Mutating an antibody Fv against a copper chaperone

The target is a copper chaperone from Bacteroidota, possibly a single domain of it: MKTIELKIPNLKCMGCVNTVHSNLKKMDGVVNVDSNLSTKTTVVEYDENIVTPEAMVKTLGSIGYPVE

The starting Fv, with heavy chain (HC) and light chain (LC) each numbered sequentially: VH: EVQLVESGGGLVKPGGSLRLSCAASGFTFDKTVMSWVRQTPEKRLEWVATIEPKGKYKYFPDSVQGRFTISRDNAKNSLYLQMNSLRAEDTAVYYCARWVVKEGESYLDSWGQGTTVTVSS VL: DIVMTQTPLSLSVTPGQPASISCKSSQSLLNSDGNNFLNWYLQKPGQSPQLLIYLASNRFSGVPDRFSGSGSGTDFTLKISRVEAEDVGVYYCLQLVEIPYTFGGGTKVEIK

Predicted complex (target, then binder):
């Protein structure tokens, strides 16, 4: 299990958080997702043998929430 | 039926403290984002605080940051606002408000009746 | 901070006539999901605010169909097709796109 912090500039509202969380939680290997609107960051706990940060970044970019 | 009932308002001197409570019923409180919103004597509405369902993240405007603390007791379906270092401009009716949050959507759908805080010498 | 400007400050309306209220934001209220995070509230005399319109154009449950919301980005309008006595009060817009969340200054609607 690893944890990564993703900076997401478009993470501005509560509905935005729900969109990001829903799409990340659909990915096999994602265990936990938490977001902070003040810092516009999402912290993901994941199984590094199942999912990669690159896959998360690609998924978020495709739904309008690109990672910096 | 969603119900939000605020209490704890009163008259307090500048520099004083007051703790407001909001009793919630009719919905799954521990899965719900909650806020405090206040209305000044001039009838302006101002957002005061927001707390996430588990209480991990809390958000405030600069005007109250460092003076006010928001908290919740999910076992008691209760929301709190601790107000410290009160100023005359904090005089307002304080409302407890419930969020609806869905993928790509968020809005405040329910407000309580309010509790009045008066900060005066 | 996003500044919300409502016009007019007050309206005096003959019963049965239409009314229109404008809310303009200093920044776009459109999020990445394509929704405008602009909401309209009515505060009747002696009551707490109640939701009328969410996400710019959706009528909240139980709100009469004489209320409609429109607009996108920075310019939004609330319309009442035929004003009734029970519509008296102060109308507020609220943006929920970005903290700090901010309200318009309010529009008082009266019957003349």
């Amino acid at each position: 299990m690893k944890t990564i912090e993703l900076k997401i500039p478009n993470l501005k509202c509560m509905g935005c958080v729900n969109t990001v969380h829903s799409n990340l939680k659909k990915m096999d290997g994602v265990v936990n997702v938490d977001s902070n609107l003040s810092t516009k960051t999402t912290v993901v706990e994941y199984d590094e043998n199942i999912v990669t940060p690159e896959a998360m970044v690609k998924t978020l970019g495709s739904i309008g929430y690109p990672v910096e | 039926e969603v119900q939000l009932v605020e209490s704890g308002g009163g008259l307090v001197k500048p520099g004083g403290s007051l703790r407001l409570s909001c009793a919630a019923s009719g919905f799954t409180f521990d899965k719900t984002v909650m806020s405090w919103v206040r209305q000044t004597p001039e009838k302006r509405l101002e957002w005061v605080a927001t707390i996430e369902p588990k209480g991990k993240y809390k958000y405030f405007p600069d005007s109250v940051q460092g003076r006010f603390t928001i908290s919740r007791d999910n076992a008691k379906n209760s929301l709190y606002l601790q107000m410290n270092s009160l100023r005359a401009e904090d005089t307002a009716v304080y409302y407890c408000a419930r969020w609806v949050v869905k993928e790509g959507e968020s809005y405040l759908d329910s407000w309580g009746q309010g509790t009045t805080v008066t900060v005066s010498s | 901070d996003i500044v919300m400007t409502q016009t007019p400050l007050s309206l005096s309306v003959t019963p049965g006539q239409p009314a229109s209220i404008s809310c303009k934001s200093s920044q776009s209220l459109l999020n990445s999901d394509g929704n405008n995070f602009l909401n309209w509230y009515l505060q009747k005399p002696g009551q707490s605010p109640q939701l009328l319109i969410y996400l710019a154009s959706n009528r909240f449950s139980g709100v009469p169909d004489r209320f409609s919301g429109s607009g996108s980005g920075t310019d939004f309008t609330l319309k009442i097709s035929r004003v009734e006595a029970e519509d008296v009060g102060v109308y507020y817009c609220l943006q929920l796109v970005e903290i700090p969340y901010t309200f318009g200054g309010g529009t008082k609607v009266e019957i003349k």

All structures here are modelled, and their effects on binding are predicted rather than measured.

Consider HC W99F, where the tryptophan rests against target M14. Predicted affinity is raised. The phenylalanine keeps that contact, while LC I99 gains a backbone hydrogen bond with target K12 and LC Y101 meets target C13. The smaller ring may let the LC settle closer. This mutant becomes the parent sequence, which changes only when a mutant does better.

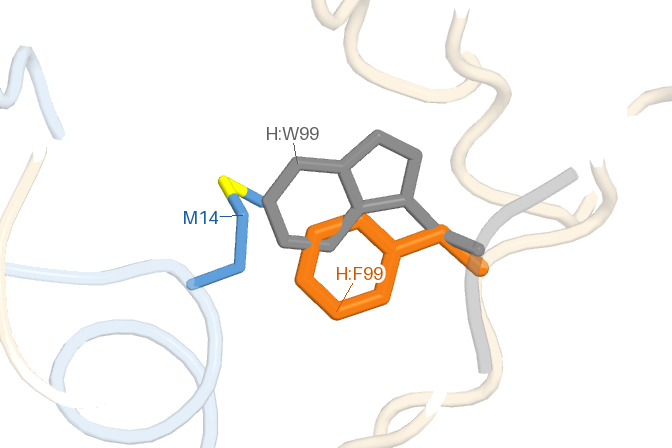
HC W99F beside target M14, with the old side chain gray, the new one orange and the target blue. In every panel, a dashed line is a polar contact in that particular model; the text follows the consensus of the predictions, so the two can differ.

HC E103I replaces a glutamate that grazes target N18, S22 and K26. It makes predicted binding weaker. The isoleucine lies against target S22, but a hydrocarbon may be a poor trade beside these polar residues.

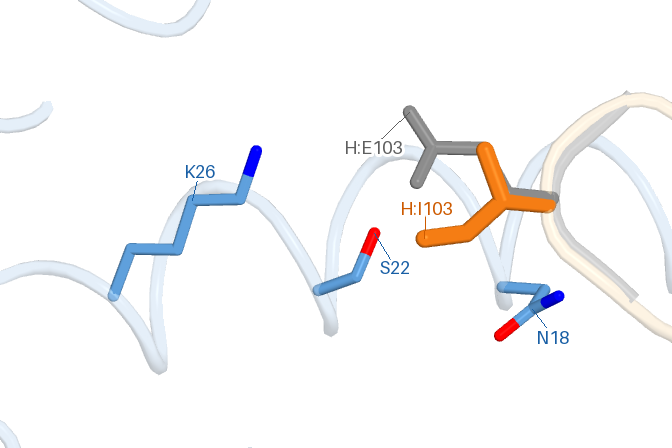
HC E103I with target N18, S22 and K26.

HC E103I is next paired with LC I99L, whose isoleucine touches target L37 and shares a backbone hydrogen bond with target K12. Together they greatly impair modelled binding. HC I103 reaches target N18 and S22, and the leucine keeps target L37, but the backbone bond disappears and LC Y101 loses target C13 and M14. The LC loop probably shifts.

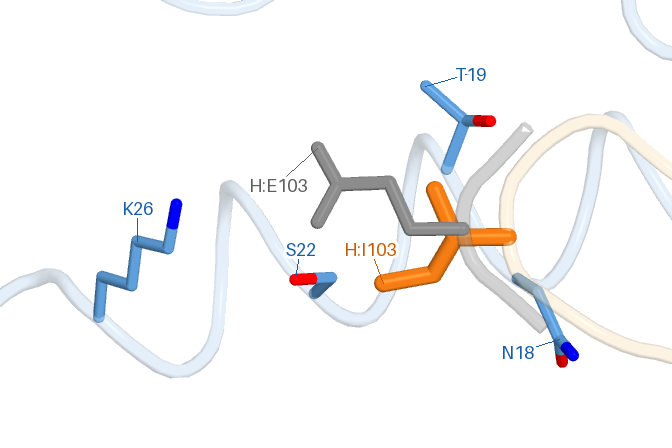
HC E103I with target N18, T19, S22 and K26.

LC I99D comes with LC Y101L, removing a tyrosine that touches target C13 and hydrogen bonds to the target M14 backbone. The pair weakens predicted affinity. The aspartate retains the bond with target K12 but gives up target L37, and the leucine makes no lasting contact. Either loss could be responsible.

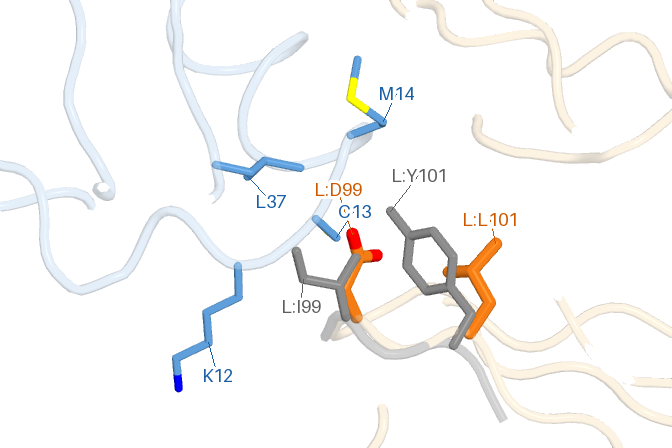
LC I99D and LC Y101L with target K12, C13, M14 and L37.

Consider HC S106G, LC L96I and LC Y101F. The serine brushes target G15, the leucine brushes target C13, and the tyrosine holds target C13 and M14. Computed affinity is sharply lowered. The isoleucine stays marginal, and neither glycine nor phenylalanine keeps steady contact. The missing tyrosine hydroxyl is a plausible cause, though it is not isolated.

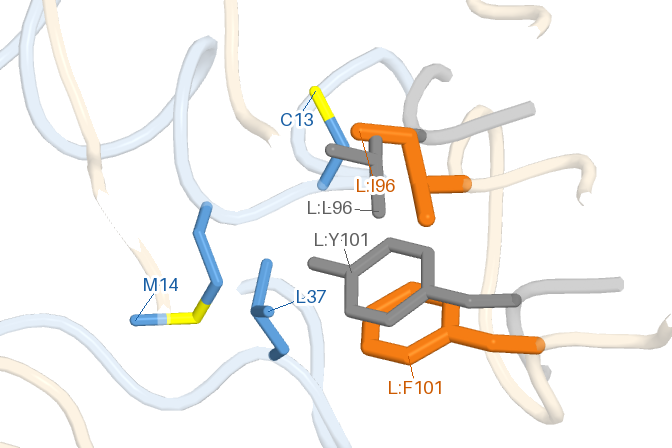
LC Y101F and LC L96I with target C13, M14 and L37.

HC E103I, HC S106D and LC F37V replace two lightly engaged HC residues and a ring lying on target C13. They make predicted binding stronger, and all are carried forward. HC D106 touches target M14 and hydrogen bonds to the target G15 backbone, while HC I103 meets target N18 and T19. LC N31 takes over target C13 as the valine disengages. A carboxylate should suit the exposed backbone amides at the start of this target helix, but the credit belongs to the combination.

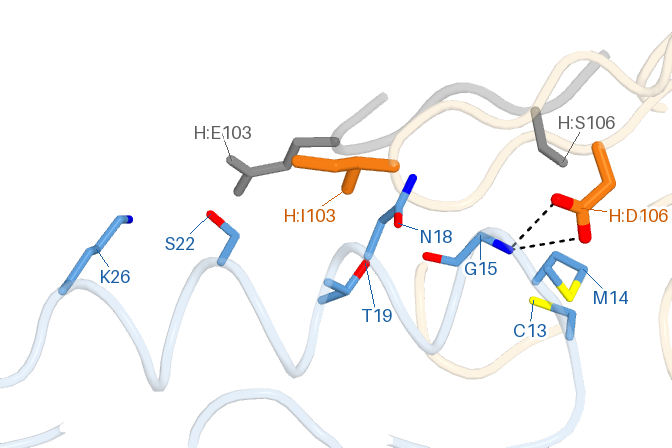
HC E103I and HC S106D with target M14, G15, N18, T19 and neighbours.

HC K56R, HC F99Y and LC D33H alter, respectively, a salt bridge to target D34, a contact with target M14, and hydrogen bonds to target T19 and Y65. Introduced together, they severely impair modelled binding. The arginine and tyrosine preserve their contacts, but the histidine loses target Y65, and HC I103 leaves target N18 and T19. The histidine may fit poorly, although the added hydroxyl could also contribute.

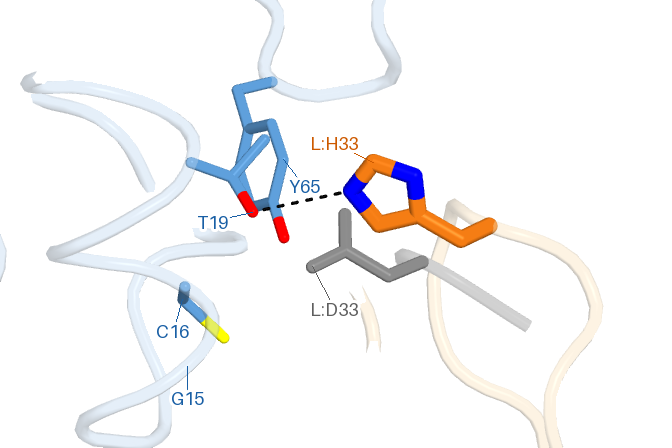
LC D33H with target G15, C16, T19 and Y65.

LC F60A removes a ring with no steady target contact. It leaves predicted affinity about as is. The alanine is equally detached, as expected outside the interface, and the parent sequence stays.

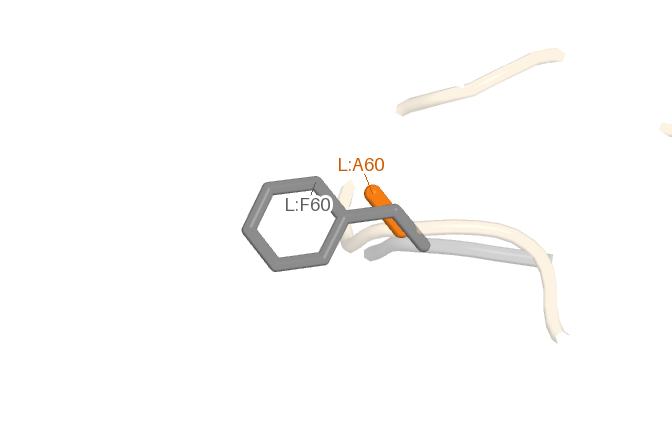
LC F60A, with no target residue near enough to draw.

Consider HC F99G, which removes the ring lying against target M14. Relative to the parent sequence, computed affinity is greatly lowered. Glycine offers no replacement contact, and HC D106 also stops packing against that methionine. The ring probably forms a wall of the pocket around it.

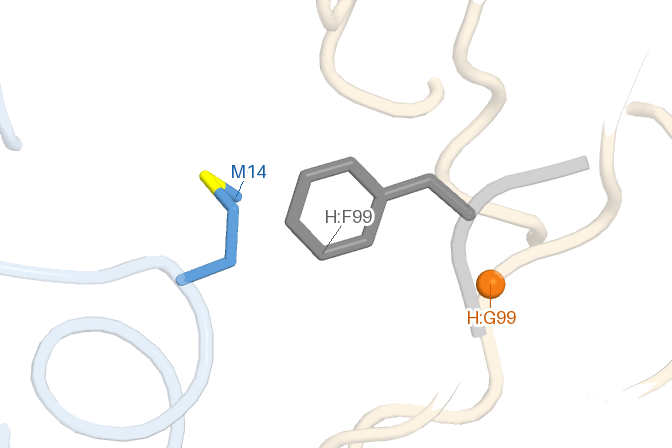
HC F99G with target M14.

LC S32D and LC E98I replace a serine that hydrogen bonds to target N10 and a glutamate that touches target K12 and pairs with target K40. They make predicted binding much weaker. The aspartate sits against target N10 and Y65 without the hydrogen bond, and the isoleucine only skims target K12. Losing these polar interactions likely explains the drop.

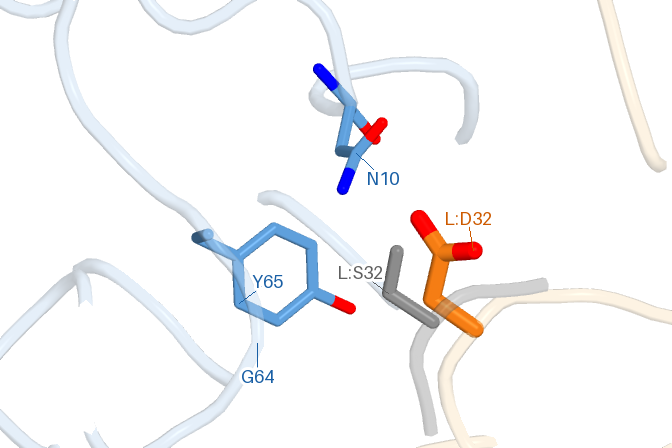
LC S32D with target N10, G64 and Y65.

LC I99L now appears alone, at the isoleucine touching target L37. It has essentially no effect on modelled binding and is not kept. Leucine makes the same contact, so either aliphatic shape seems adequate in this parent sequence.

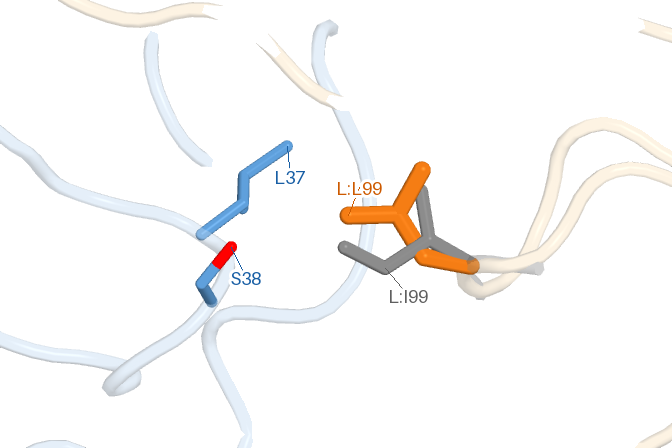
LC I99L with target L37 and S38.

HC Y57I and HC E105R replace a ring spanning target S35 and N36 and a glutamate grazing target G15. The pair greatly weakens predicted affinity. The isoleucine hardly reaches target S35, the arginine finds no stable partner, and HC I103 loses its contacts. A flat ring probably covers this target strand better, though the charge reversal may matter too.

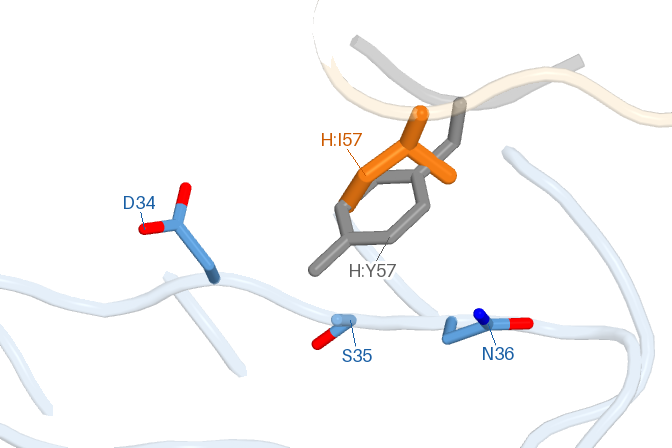
HC Y57I with target D34, S35 and N36.

Consider HC K56Y, HC Y59I and HC K102H. HC K56 pairs with target D34, HC Y59 lies on target L37 and S38 and hydrogen bonds to the former's backbone, and HC K102 skims target G15 and N18. Predicted affinity falls steeply. The mutant cannot be placed reliably on the target, so blaming the removed charge or hydroxyl is conjecture.

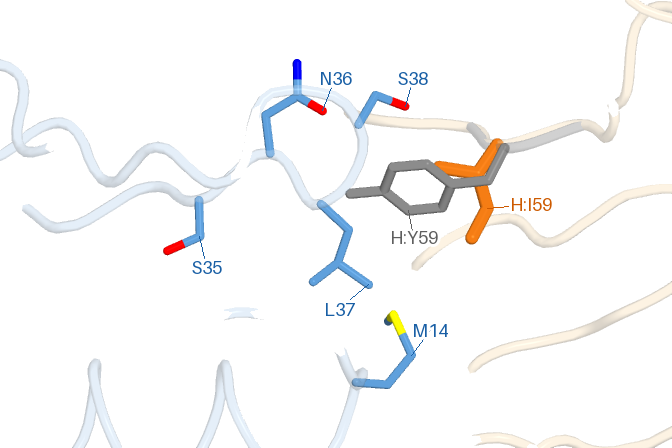
HC Y59I laid onto the parent pose, with target M14, S35, N36, L37 and S38.

HC E105I changes the glutamate at the edge of target G15. It makes computed binding about the same and is not kept. The isoleucine is just as peripheral, suggesting that this acid contributes little.

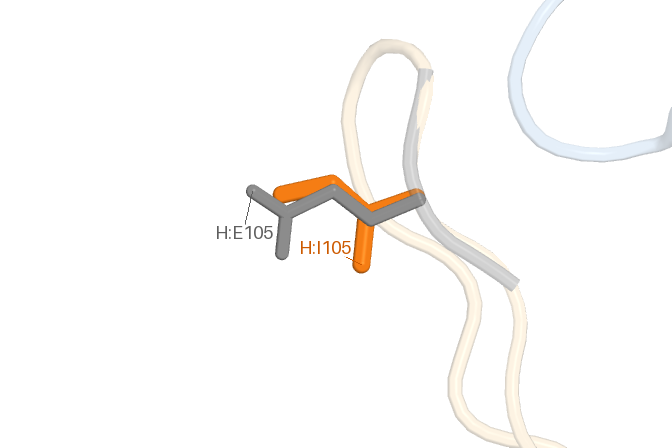
HC E105I, with no target residue near enough to draw.

HC E52I and HC D106E replace a glutamate lacking steady contact and the aspartate engaging target M14 and G15. Together they improve predicted binding, and both join the parent sequence. HC E106 hydrogen bonds to the backbones of target M14 and G15, and HC I52 brushes target M14, although HC I103 loses its packing. The longer acid may cap the helix better, and removing a negative charge near target D34 may also help.

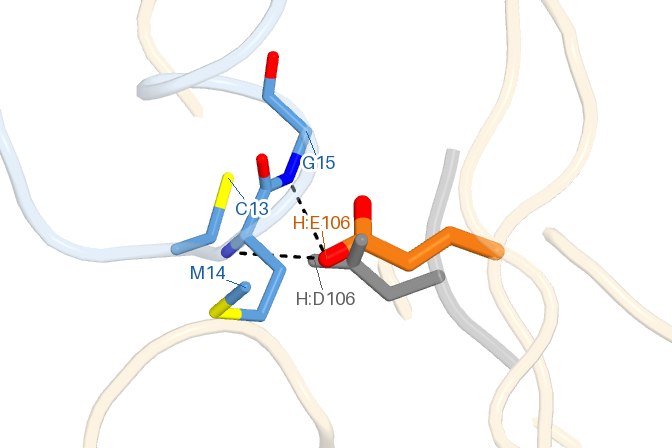
HC D106E with target C13, M14 and G15.

LC V97I enlarges a valine in glancing contact with target K12 and C13. It leaves expected affinity roughly as is and is not adopted. A backbone hydrogen bond to target C13 appears, and HC Y59 replaces HC V33 against target M14. These changes may offset one another.

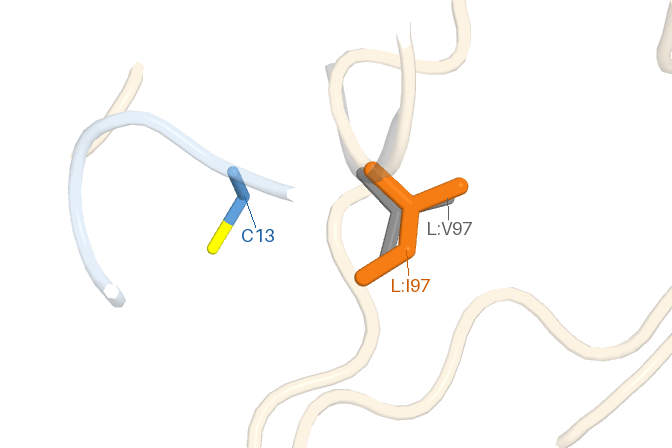
LC V97I with target C13.

Consider LC S32R and LC E98K, at the serine contacting target N10 and Y65 and the glutamate contacting target K12 and K40. Predicted affinity is greatly lowered. The arginine keeps the serine's contacts, but the salt bridge to target K40 is gone, as is the HC E106 bond to target M14. Repulsion between the new lysine and the target lysines is a likely contributor.

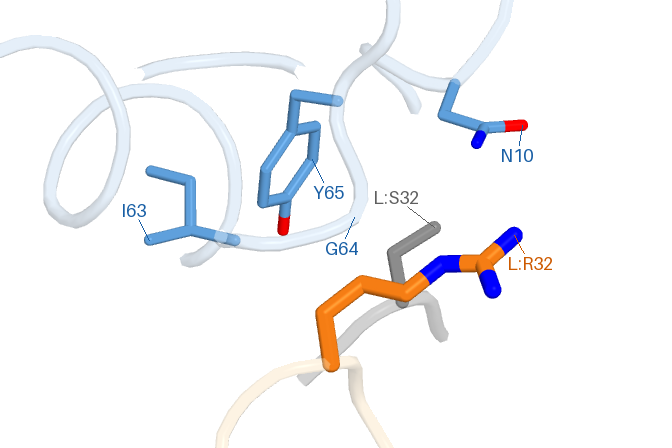
LC S32R with target N10, I63, G64 and Y65.

HC Y59W and LC D33T replace the tyrosine bonded to the target L37 backbone and the aspartate bonded to target T19 and Y65. They make predicted binding far weaker. No trustworthy arrangement of the complex emerges, so contacts cannot explain the result, though both mutations remove groups that formed hydrogen bonds.

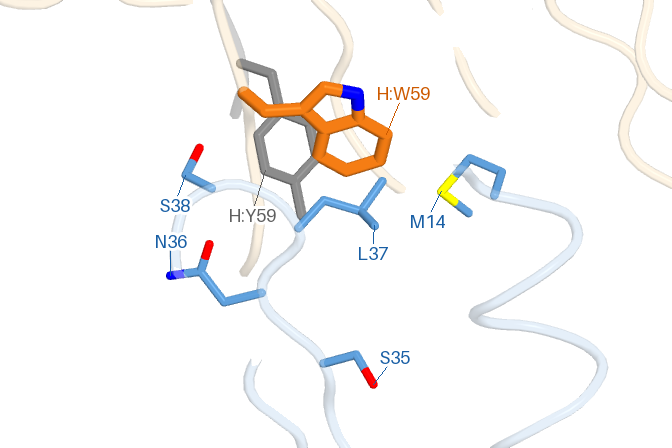
HC Y59W with target M14, S35, N36, L37 and S38.

The best design carries HC E52I, W99F, E103I and S106E with LC F37V. Its interface is confidently modelled, and it is predicted to bind far better than the start.

Its sequence: VH: EVQLVESGGGLVKPGGSLRLSCAASGFTFDKTVMSWVRQTPEKRLEWVATIIPKGKYKYFPDSVQGRFTISRDNAKNSLYLQMNSLRAEDTAVYYCARFVVKIGEEYLDSWGQGTTVTVSS VL: DIVMTQTPLSLSVTPGQPASISCKSSQSLLNSDGNNVLNWYLQKPGQSPQLLIYLASNRFSGVPDRFSGSGSGTDFTLKISRVEAEDVGVYYCLQLVEIPYTFGGGTKVEIK

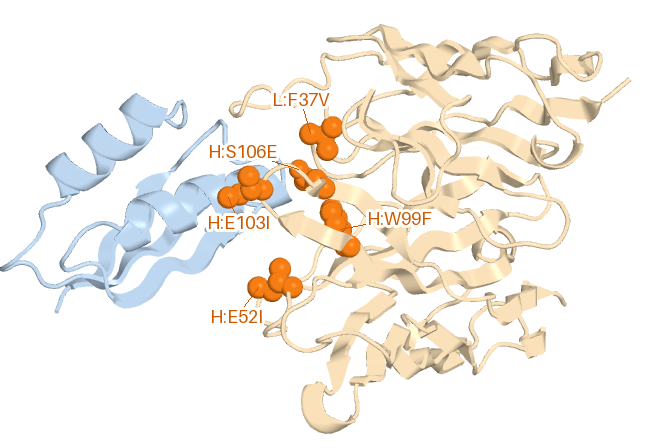
The final complex, with the target pale blue, the binder pale orange and side chains that differ from the start as orange spheres.

The predictions favor a hydrophobic pocket around target M14, built from HC V33, F99 and V101. The clearest evidence is at HC 99, where phenylalanine beats both tryptophan and glycine in single mutants. They also favor an acid at HC 106 facing the target M14 and G15 backbone, best seen as glutamate alongside HC I52.

Around this core, the evidence comes mostly from combined mutations. It favors a positive HC 56 for target D34, tyrosines at HC 57 and 59 along target S35 to S38, and an aliphatic LC 99 for target L37. It also favors LC S32 for target N10, LC D33 for target T19 and Y65, and an acidic LC 98 for target K40. Avoid emptying the methionine pocket, replacing those tyrosines, or putting positive charge opposite the target lysines. Little gain is expected from hydrophobic swaps at peripheral positions such as LC 60, LC 97 and HC 105.